User: Which surface of the target does this nanobody cover? The target is a cyclic nucleotide-binding domain-containing protein from Planctomycetota.

Target: MRLAGTTFKEAGKEFPKGTVLFKEGDVGTEMYLINSGEVKLSRKTIHGNVVLATLGFGEFFGEMSVITNKPRTVTAETISDCRLNVISKDILETLITGNPLVALSILKKLVFRLEDTYDLIEDLYIKHVKQDKLRNVS

Starting nanobody: EVQLLESGGGEVQPGGSLRLSCAASGFTKYRYTDHWYRQAPGKQREWVSTINFYGETYYAESVKGRFTISRDNAKNTLYLQMSSLRAEDTAVYYCARRGMFPPSDPVWGQGTLVTVKP

Backbone model:
Amino acid sequence: MRLAGTTFKEAGKEFPKGTVLFKEGDVGTEMYLINSGEVKLSRKTIHGNVVLATLGFGEFFGEMSVITNKPRTVTAETISDCRLNVISKDILETLITGNPLVALSILKKLVFRLEDTYDLIEDLYIKHVKQDKLRNVS
Amino acid sequence: EVQLLESGGGEVQPGGSLRLSCAASGFTKYRYTDHWYRQAPGKQREWVSTINFYGETYYAESVKGRFTISRDNAKNTLYLQMSSLRAEDTAVYYCARRGMFPPSDPVWGQGTLVTVKP
């Protein structure tokens, strides 16, 4: 498994399907890199529990708490058998110091996630405008 | 309508090669991850290989060094180059695409049969 050319000695830890890795509100000091399998991210809202994303091979999660020192913003749960590297804040800092391309890899993936969010906002806005036009016609 | 269509299966001698294709159509602009799975008669479907949105590739241990997954984004086509084929590689091969955001269930192709003669 690689992160910006860094090779980990171990292939990571195994987690069976249905494992809750952390819950929204938890204090956490680690992030996870997905070597295999899929993880869903969800959040409670006033309208119920919402799945915000499904992450797979080569993606990471849990970074917000590591970077910001704030509680977990989402619940993370395996939806398949997974192999994950658990990366503590200290390990992350060592990886970045030894190879700044690690930081760039993380930034690139976060930028793609932000672009997805913009695309979704655009689609939701267009849907809202079309529904308002249909209401006003009747 | 979203569709995945595999092609390229057939019969091959041990040690031979095949290239599977999976043509994708009707998918939106959102991020996705592409996979190959296979299912031998009487067995559970097993994961073979993955290429994520960023082009990073992953392989089951049983196929590492023999199979290569790739994707041509311009043609919206996923490939599996198989070499050094063995009898145990005989299976129906399926491609699958999962949307990552918003989350979606995987879309599966109908499969293409690969037979490696004894």
């Amino acid at each position: 498994m690689r992160l910006a050319g860094t090779t980990f000695k171990e292939a990571g830890k195994e987690f069976p399907k249905g494992t809750v890795l952390f819950k929204e509100g938890d204090v956490g000091t680690e992030m996870y890199l997905i070597n295999s399998g899929e993880v869903k991210l969800s959040r409670k809202t006033i309208h119920g529990n919402v799945v915000l994303a499904t992450l797979g091979f080569g993606e990471f999660f849990g970074e917000m708490s590591v970077i910001t020192n704030k509680p977990r913003t989402v619940t993370a749960e395996t939806i398949s058998d997974c192999r994950l590297n658990v990366i503590s804040k200290d390990i992350l800092e060592t990886l970045i110091t030894g190879n700044p391309l690690v930081a760039l890899s993380i930034l690139k993936k976060l930028v793609f996630r932000l672009e997805d969010t913009y695309d979704l906002i655009e689609d939701l806005y267009i849907k809202h405008v079309k529904q308002d036009k249909l209401r006003n016609v009747s | 309508e979203v569709q995945l269509l595999e092609s390229g299966g057939g019969e091959v001698q041990p040690g031979g090669s095949l290239r599977l294709s999976c043509a994708a159509s009707g998918f939106t602009k959102y991020r996705y991850t592409d996979h190959w799975y296979r299912q031998a008669p009487g067995k559970q479907r097993e994961w073979v290989s993955t290429i994520n949105f960023y082009g990073e590739t992953y392989y089951a241990e049983s196929v590492k060094g023999r199979f290569t997954i790739s994707r041509d984004n311009a043609k919206n086509t996923l490939y599996l180059q198989m070499s050094s084929l063995r009898a145990e590689d005989t299976a129906v091969y399926y491609c699958a695409r999962r949307g990552m955001f918003p989350p979606s269930d995987p879309v599966w192709g109908q499969g293409t049969l690969v037979t490696v003669k004894p």

Model: It covers the strands and loop around target Thr54, Phe57 and Glu59, extending to Glu38, and a helical face from Lys109 to Asp123. The surface is largely acidic, with aromatic patches at Phe57 and Phe112. All structures and binding changes here are computed predictions, not lab measurements. Numbering runs sequentially along each chain and follows no antibody scheme.

User: Does tryptophan in place of Tyr54 make the nanobody a weaker binder?

Model: Yes, it is predicted to be weaker. This CDR2 tyrosine rests against target Glu59, Lys109 and Phe112. The larger indole may fit poorly there, but the variant has no reliable pose to confirm that. The starting design remains the current lead.

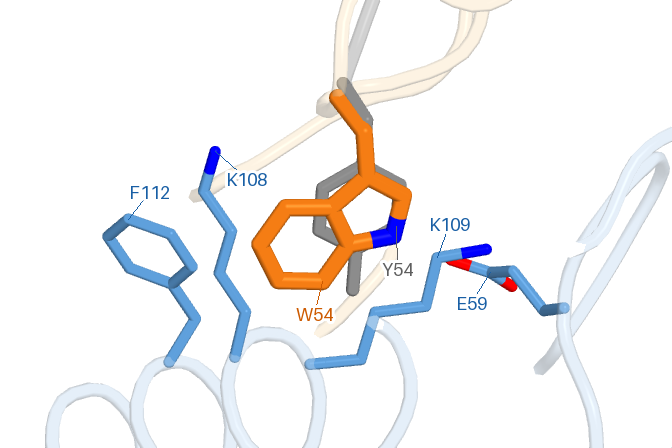
Tryptophan (orange) in place of Tyr54 (gray), with target Glu59, Lys109 and Phe112 in blue. Only one of the repeated predictions is pictured each time, with dashes for its possible hydrogen bonds; the text counts only contacts that most of the models share.

User: What does tyrosine in place of Glu56 do to binding?

Model: It greatly weakens predicted binding. Glu56, in CDR2, forms a salt bridge with target Lys109, which a neutral tyrosine cannot do. That is a plausible cause, though the variant cannot be placed on the target with confidence.

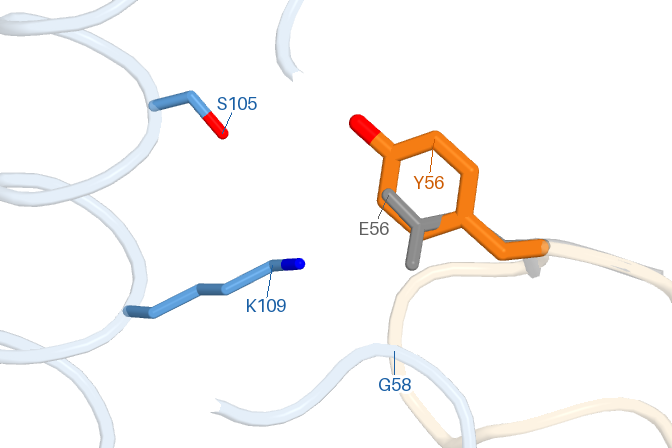
Tyrosine in place of Glu56, overlaid on the earlier pose, with target Gly58, Ser105 and Lys109.

User: Can you tell me whether asparagine in place of Lys29, with phenylalanine in place of Tyr54, damages the interface?

Model: Yes, binding is expected to suffer badly. Lys29, in CDR1, pairs with target Glu122 and Asp123 and lies against Asp119. Asparagine removes its charge, while phenylalanine removes the hydroxyl at binder position 54. No dependable pose emerges, and neither swap can be blamed alone.

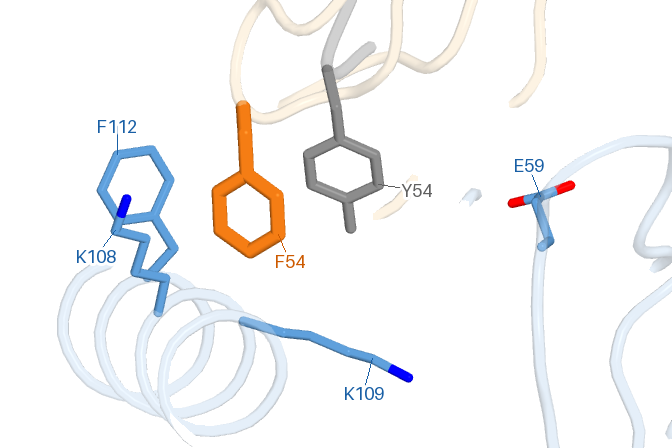
Phenylalanine in place of Tyr54, with target Glu59, Lys109 and Phe112.

User: Is the variant with aspartate in place of Lys29 and asparagine in place of Arg98 better, worse or tied?

Model: Far worse, in the prediction. Arg98, in CDR3, touches target Thr54 and forms a salt bridge with Glu38. The swaps remove two positive charges facing acidic residues, and aspartate could be repelled by target Glu122 and Asp123. The pose is uncertain, as is each swap's share of the loss.

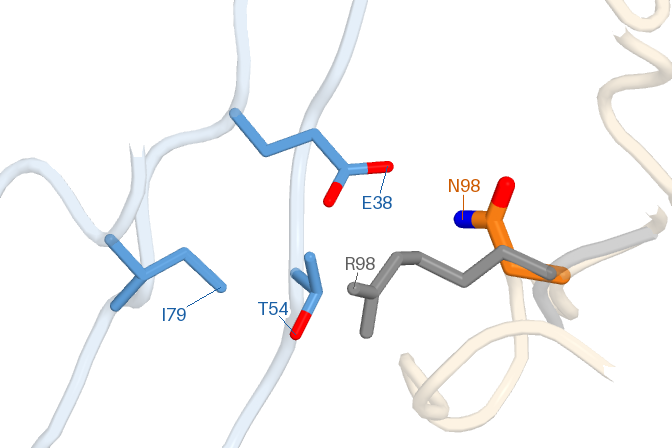
Asparagine in place of Arg98, overlaid on the earlier pose, with target Glu38, Thr54 and Ile79.

User: If arginine were put in place of Phe53, would binding suffer?

Model: No, predicted binding actually improves. The CDR2 phenylalanine leans on target Phe112, whereas arginine forms salt bridges with Glu59 and Asp116. Pairing with those acids apparently outweighs the nearby positive charge of target Arg113. Elsewhere, binder Met100 gains contact with target Ala53, and binder His35 leaves target Phe57. This variant becomes the current lead.

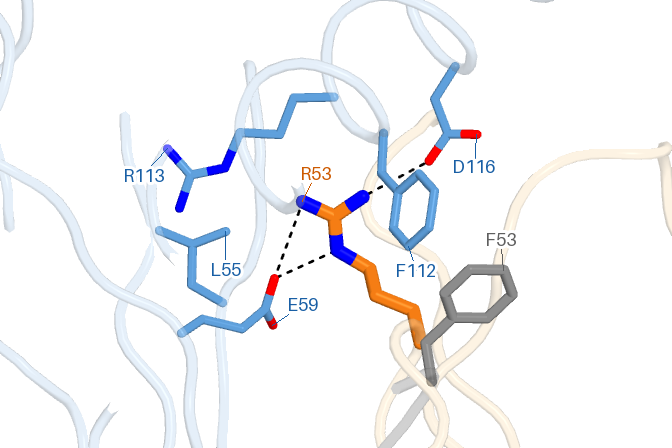
Arginine in place of Phe53, with target Glu59, Phe112, Arg113 and Asp116.

User: Is leucine in place of Tyr54 bad news for binding?

Model: Yes, the prediction is very bad news. In the current lead, Tyr54 hydrogen-bonds to target Glu59 while lying against Lys109 and Phe112. Leucine has neither ring nor hydroxyl, and gives no trustworthy pose. Hydrophobicity alone seems insufficient here.

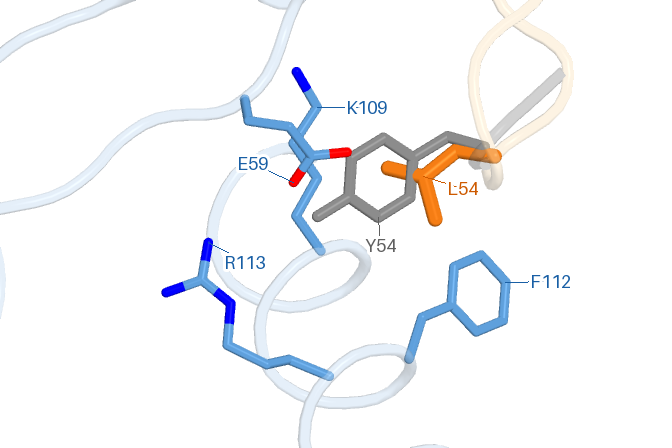
Leucine in place of Tyr54, with target Glu59, Lys109, Phe112 and Arg113.

User: Does phenylalanine in place of Tyr58 make it a weaker binder?

Model: No, modelled binding is about the same. Tyr58, in CDR2, touches target Met1 and Phe57 and hydrogen-bonds to the Gly58 backbone. Phenylalanine loses that bond but sits against Phe57 and Gly58, while binder Met100 gains a backbone hydrogen bond to target Thr54. The hydroxyl appears dispensable, and the current lead stays.

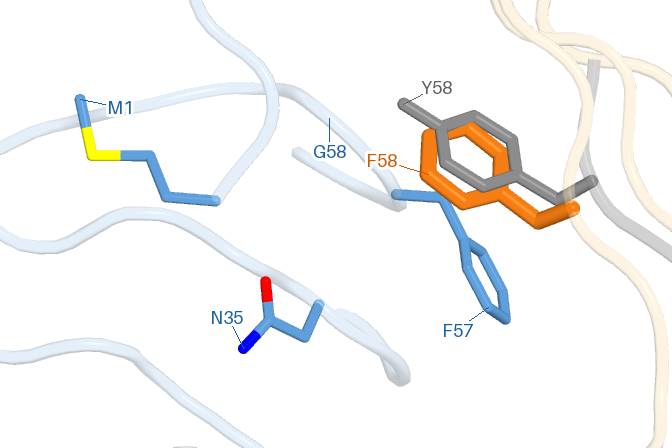
Phenylalanine in place of Tyr58, with target Met1, Asn35, Phe57 and Gly58.

User: What do tryptophan in place of Tyr30 and asparagine in place of Tyr54 do together?

Model: They sharply weaken computed binding. Tyr30, in CDR1, lies on target Asp119 and Leu120 and hydrogen-bonds to Asp123. Tryptophan may disturb that fit, and asparagine cannot supply the aromatic surface of binder Tyr54. Earlier variants make position 54 a suspect, but this pair has no settled pose and isolates neither swap.

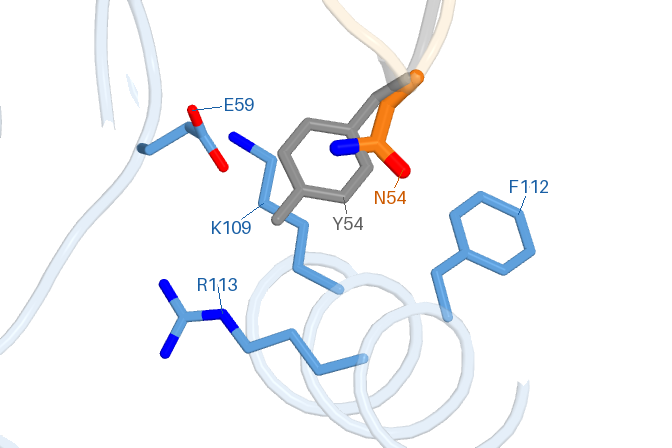
Asparagine in place of Tyr54, overlaid on the earlier pose, with target Glu59, Lys109 and Phe112.

User: Can you tell me whether glutamine in place of Tyr58 damages the interface?

Model: No, it is predicted to benefit binding. Glutamine stays against target Phe57 and hydrogen-bonds to the backbone of Asn35 instead of Gly58. Binder Asn52 and Glu56 now rest on target Phe57, while binder Trp47 and Thr50 lose touch with it. A slimmer, flexible polar side chain may let CDR2 settle more favorably. The current lead now carries Arg53 and Gln58.

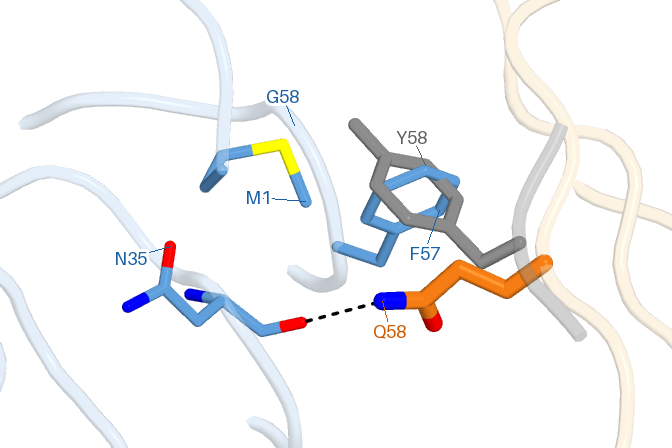
Glutamine in place of Tyr58, with target Met1, Asn35, Phe57 and Gly58.

User: How would you tag valine in place of Pro102: better, worse or tie?

Model: A predicted tie. This CDR3 proline touches target Leu120, whereas valine finds no consistent partner. Binder Phe101 gains contact with target Asp116, and binder Pro103 loses target Leu52 and Ala53. These shifts may be minor or may cancel out. The swap is not kept.

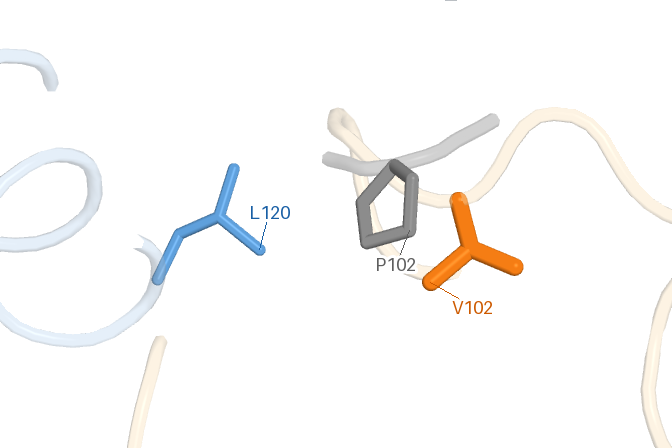
Valine in place of Pro102, with target Leu120.

User: If isoleucine were put in place of Thr57, would binding suffer?

Model: No, it is expected to hold steady. Either side chain at this CDR2 position only grazes the target's Phe57, and no other contacts change, so the added hydrophobicity probably has little to act on. The current lead is unchanged.

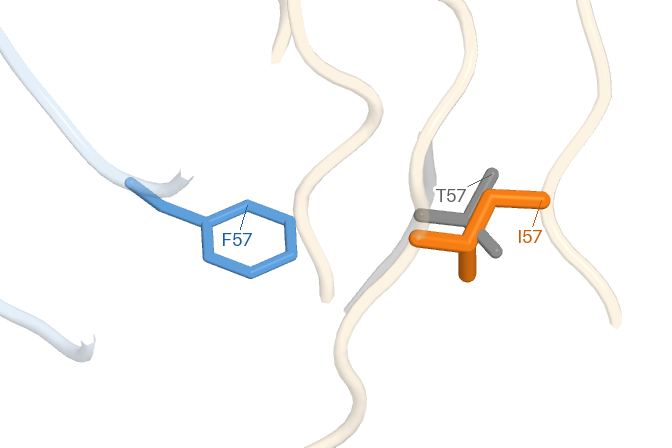
Isoleucine in place of binder Thr57, with target Phe57.

User: Is tyrosine in place of Arg53, together with isoleucine in place of Pro103, bad news?

Model: Yes, it is bad news for predicted binding. Tyrosine touches target Glu59 but loses arginine's salt bridges to Glu59 and Asp116. In CDR3, Pro103 lies along target Val51, Leu52 and Ala53, whereas isoleucine merely brushes Leu120. Either loss could matter, and neither swap is kept.

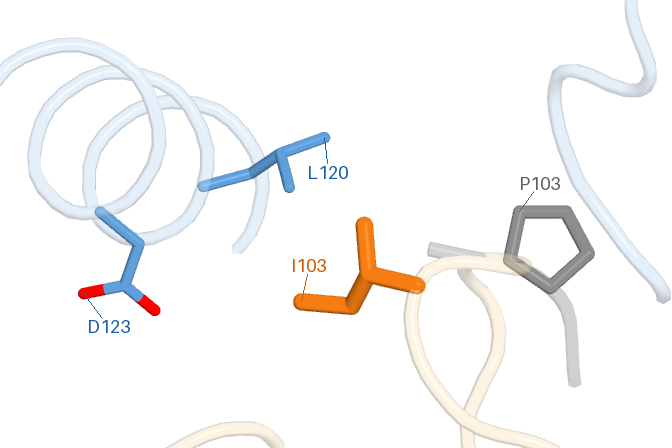
Isoleucine in place of Pro103, with the earlier binder overlaid on the new pose, beside target Leu120 and Asp123.

User: Do isoleucine in place of Thr57 and lysine in place of Pro106 make a weaker binder?

Model: No, a stronger one, by prediction. Pro106, in CDR3, has no stable target contact, but lysine forms a salt bridge with target Glu38. Binder Ile57 still only skims target Phe57. CDR3 contacts also shift: Pro103 leaves the target strand, and Pro102 meets target Val51. Since isoleucine alone ties, lysine probably drives the gain, though it is not assessed alone. Both swaps join the current lead.

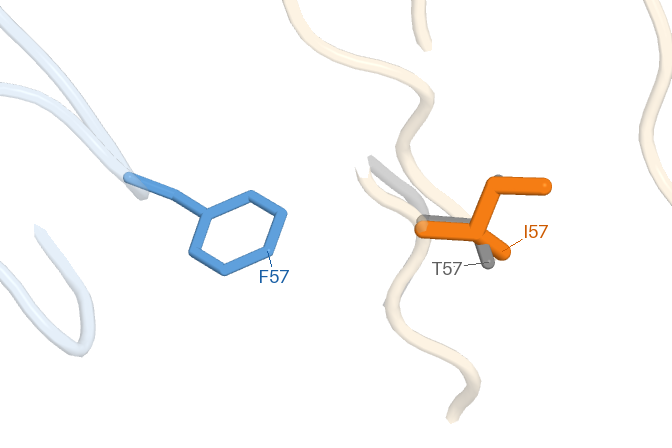
Isoleucine in place of binder Thr57, beside target Phe57.

User: What does phenylalanine in place of Glu56 do to binding?

Model: It weakens modelled binding severely. Phenylalanine keeps the contact with target Phe57 but forfeits the salt bridge to Lys109. Among other shifts, binder Met100 loses its backbone hydrogen bond to target Thr54. Both aromatic replacements of Glu56 fare badly, suggesting that its charge matters, although ring bulk could also contribute. Glu56 stays.

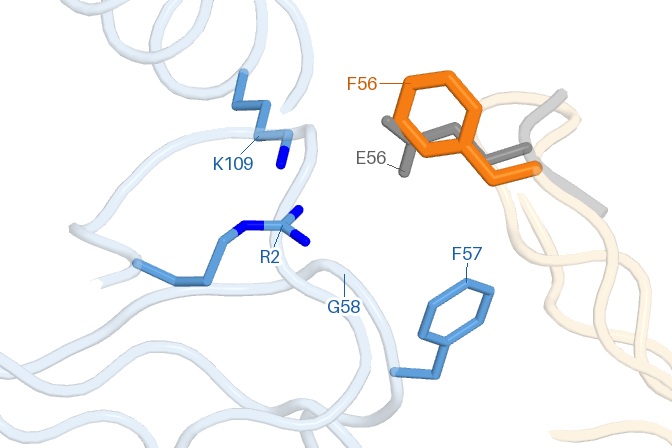
Phenylalanine in place of Glu56, with target Arg2, Phe57, Gly58 and Lys109.

User: Can you tell me whether tyrosine in place of Gln58, with serine in place of Arg98, damages the interface?

Model: Yes, predicted binding suffers heavily. Tyrosine retains contact with target Phe57 but loses the hydrogen bond to Asn35. Serine hardly reaches target Glu38, giving up arginine's salt bridge and its contact with Thr54. The earlier comparison favors glutamine at binder position 58, so both swaps may contribute. Neither is carried forward.

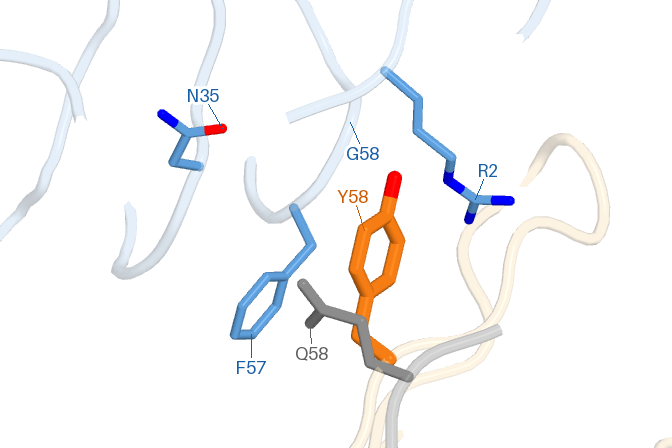
Tyrosine in place of Gln58, with target Arg2, Asn35, Phe57 and Gly58.

User: Is phenylalanine in place of Ile57 better, worse or a tie?

Model: Worse, as computed. Isoleucine grazes target Phe57, and the new ring makes only glancing contact with that residue and Arg2. In CDR1, Tyr30 gains contacts with the target helix, while Thr28 and Arg31 lose some. The contacts do not clearly explain the decline, and Ile57 stays.

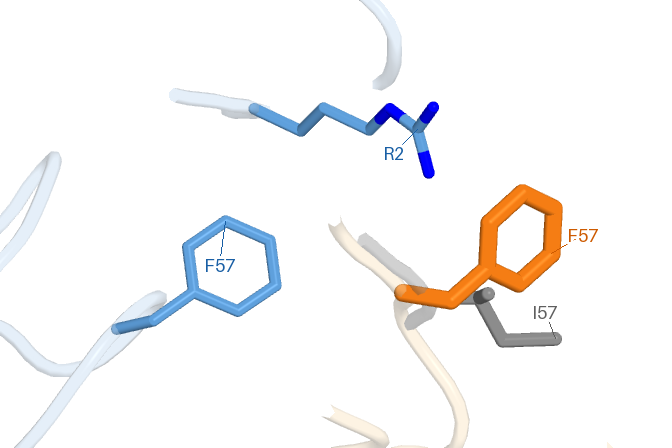
Phenylalanine in place of binder Ile57, with target Arg2 and Phe57.

User: Which variant ranks highest overall?

Model: The one with arginine in place of Phe53, isoleucine in place of Thr57, glutamine in place of Tyr58 and lysine in place of Pro106. It is predicted to bind far better than the starting design, with a confidently modelled interface.

Final nanobody: EVQLLESGGGEVQPGGSLRLSCAASGFTKYRYTDHWYRQAPGKQREWVSTINRYGEIQYAESVKGRFTISRDNAKNTLYLQMSSLRAEDTAVYYCARRGMFPPSDKVWGQGTLVTVKP

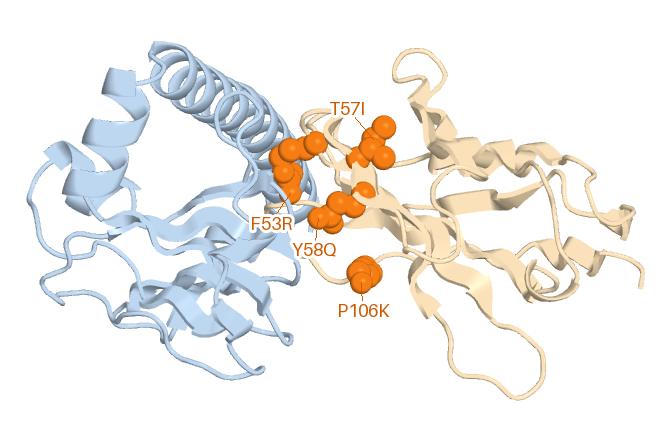
The final complex, with the target in pale blue, the binder in pale orange and side chains that differ from the start as orange spheres.

User: What does this target want from a binder?

Model: The predictions favor positive side chains facing its acids: binder Lys29 at target Glu122, Arg31 at Glu115 and Asp116, Arg53 at Glu59, and both Arg98 and Lys106 at Glu38. Charge matching is local, however, since target Lys109 favors the binder's negative Glu56.

In CDR2, they favor tyrosine at position 54, with its ring against target Lys109 and Phe112 and a hydrogen bond to Glu59. At binder position 58 they prefer glutamine, which reaches the target's Asn35 backbone, over either aromatic tried. In CDR3, Met100 supplies hydrophobic contact with the target strand and Phe101 with the helix, though no variant tests them.

They argue against replacing binder Tyr54 and against aromatics at position 56 or phenylalanine at 57. Removing the charge at binder position 29 or 98 also looks risky, although that evidence comes only from paired swaps.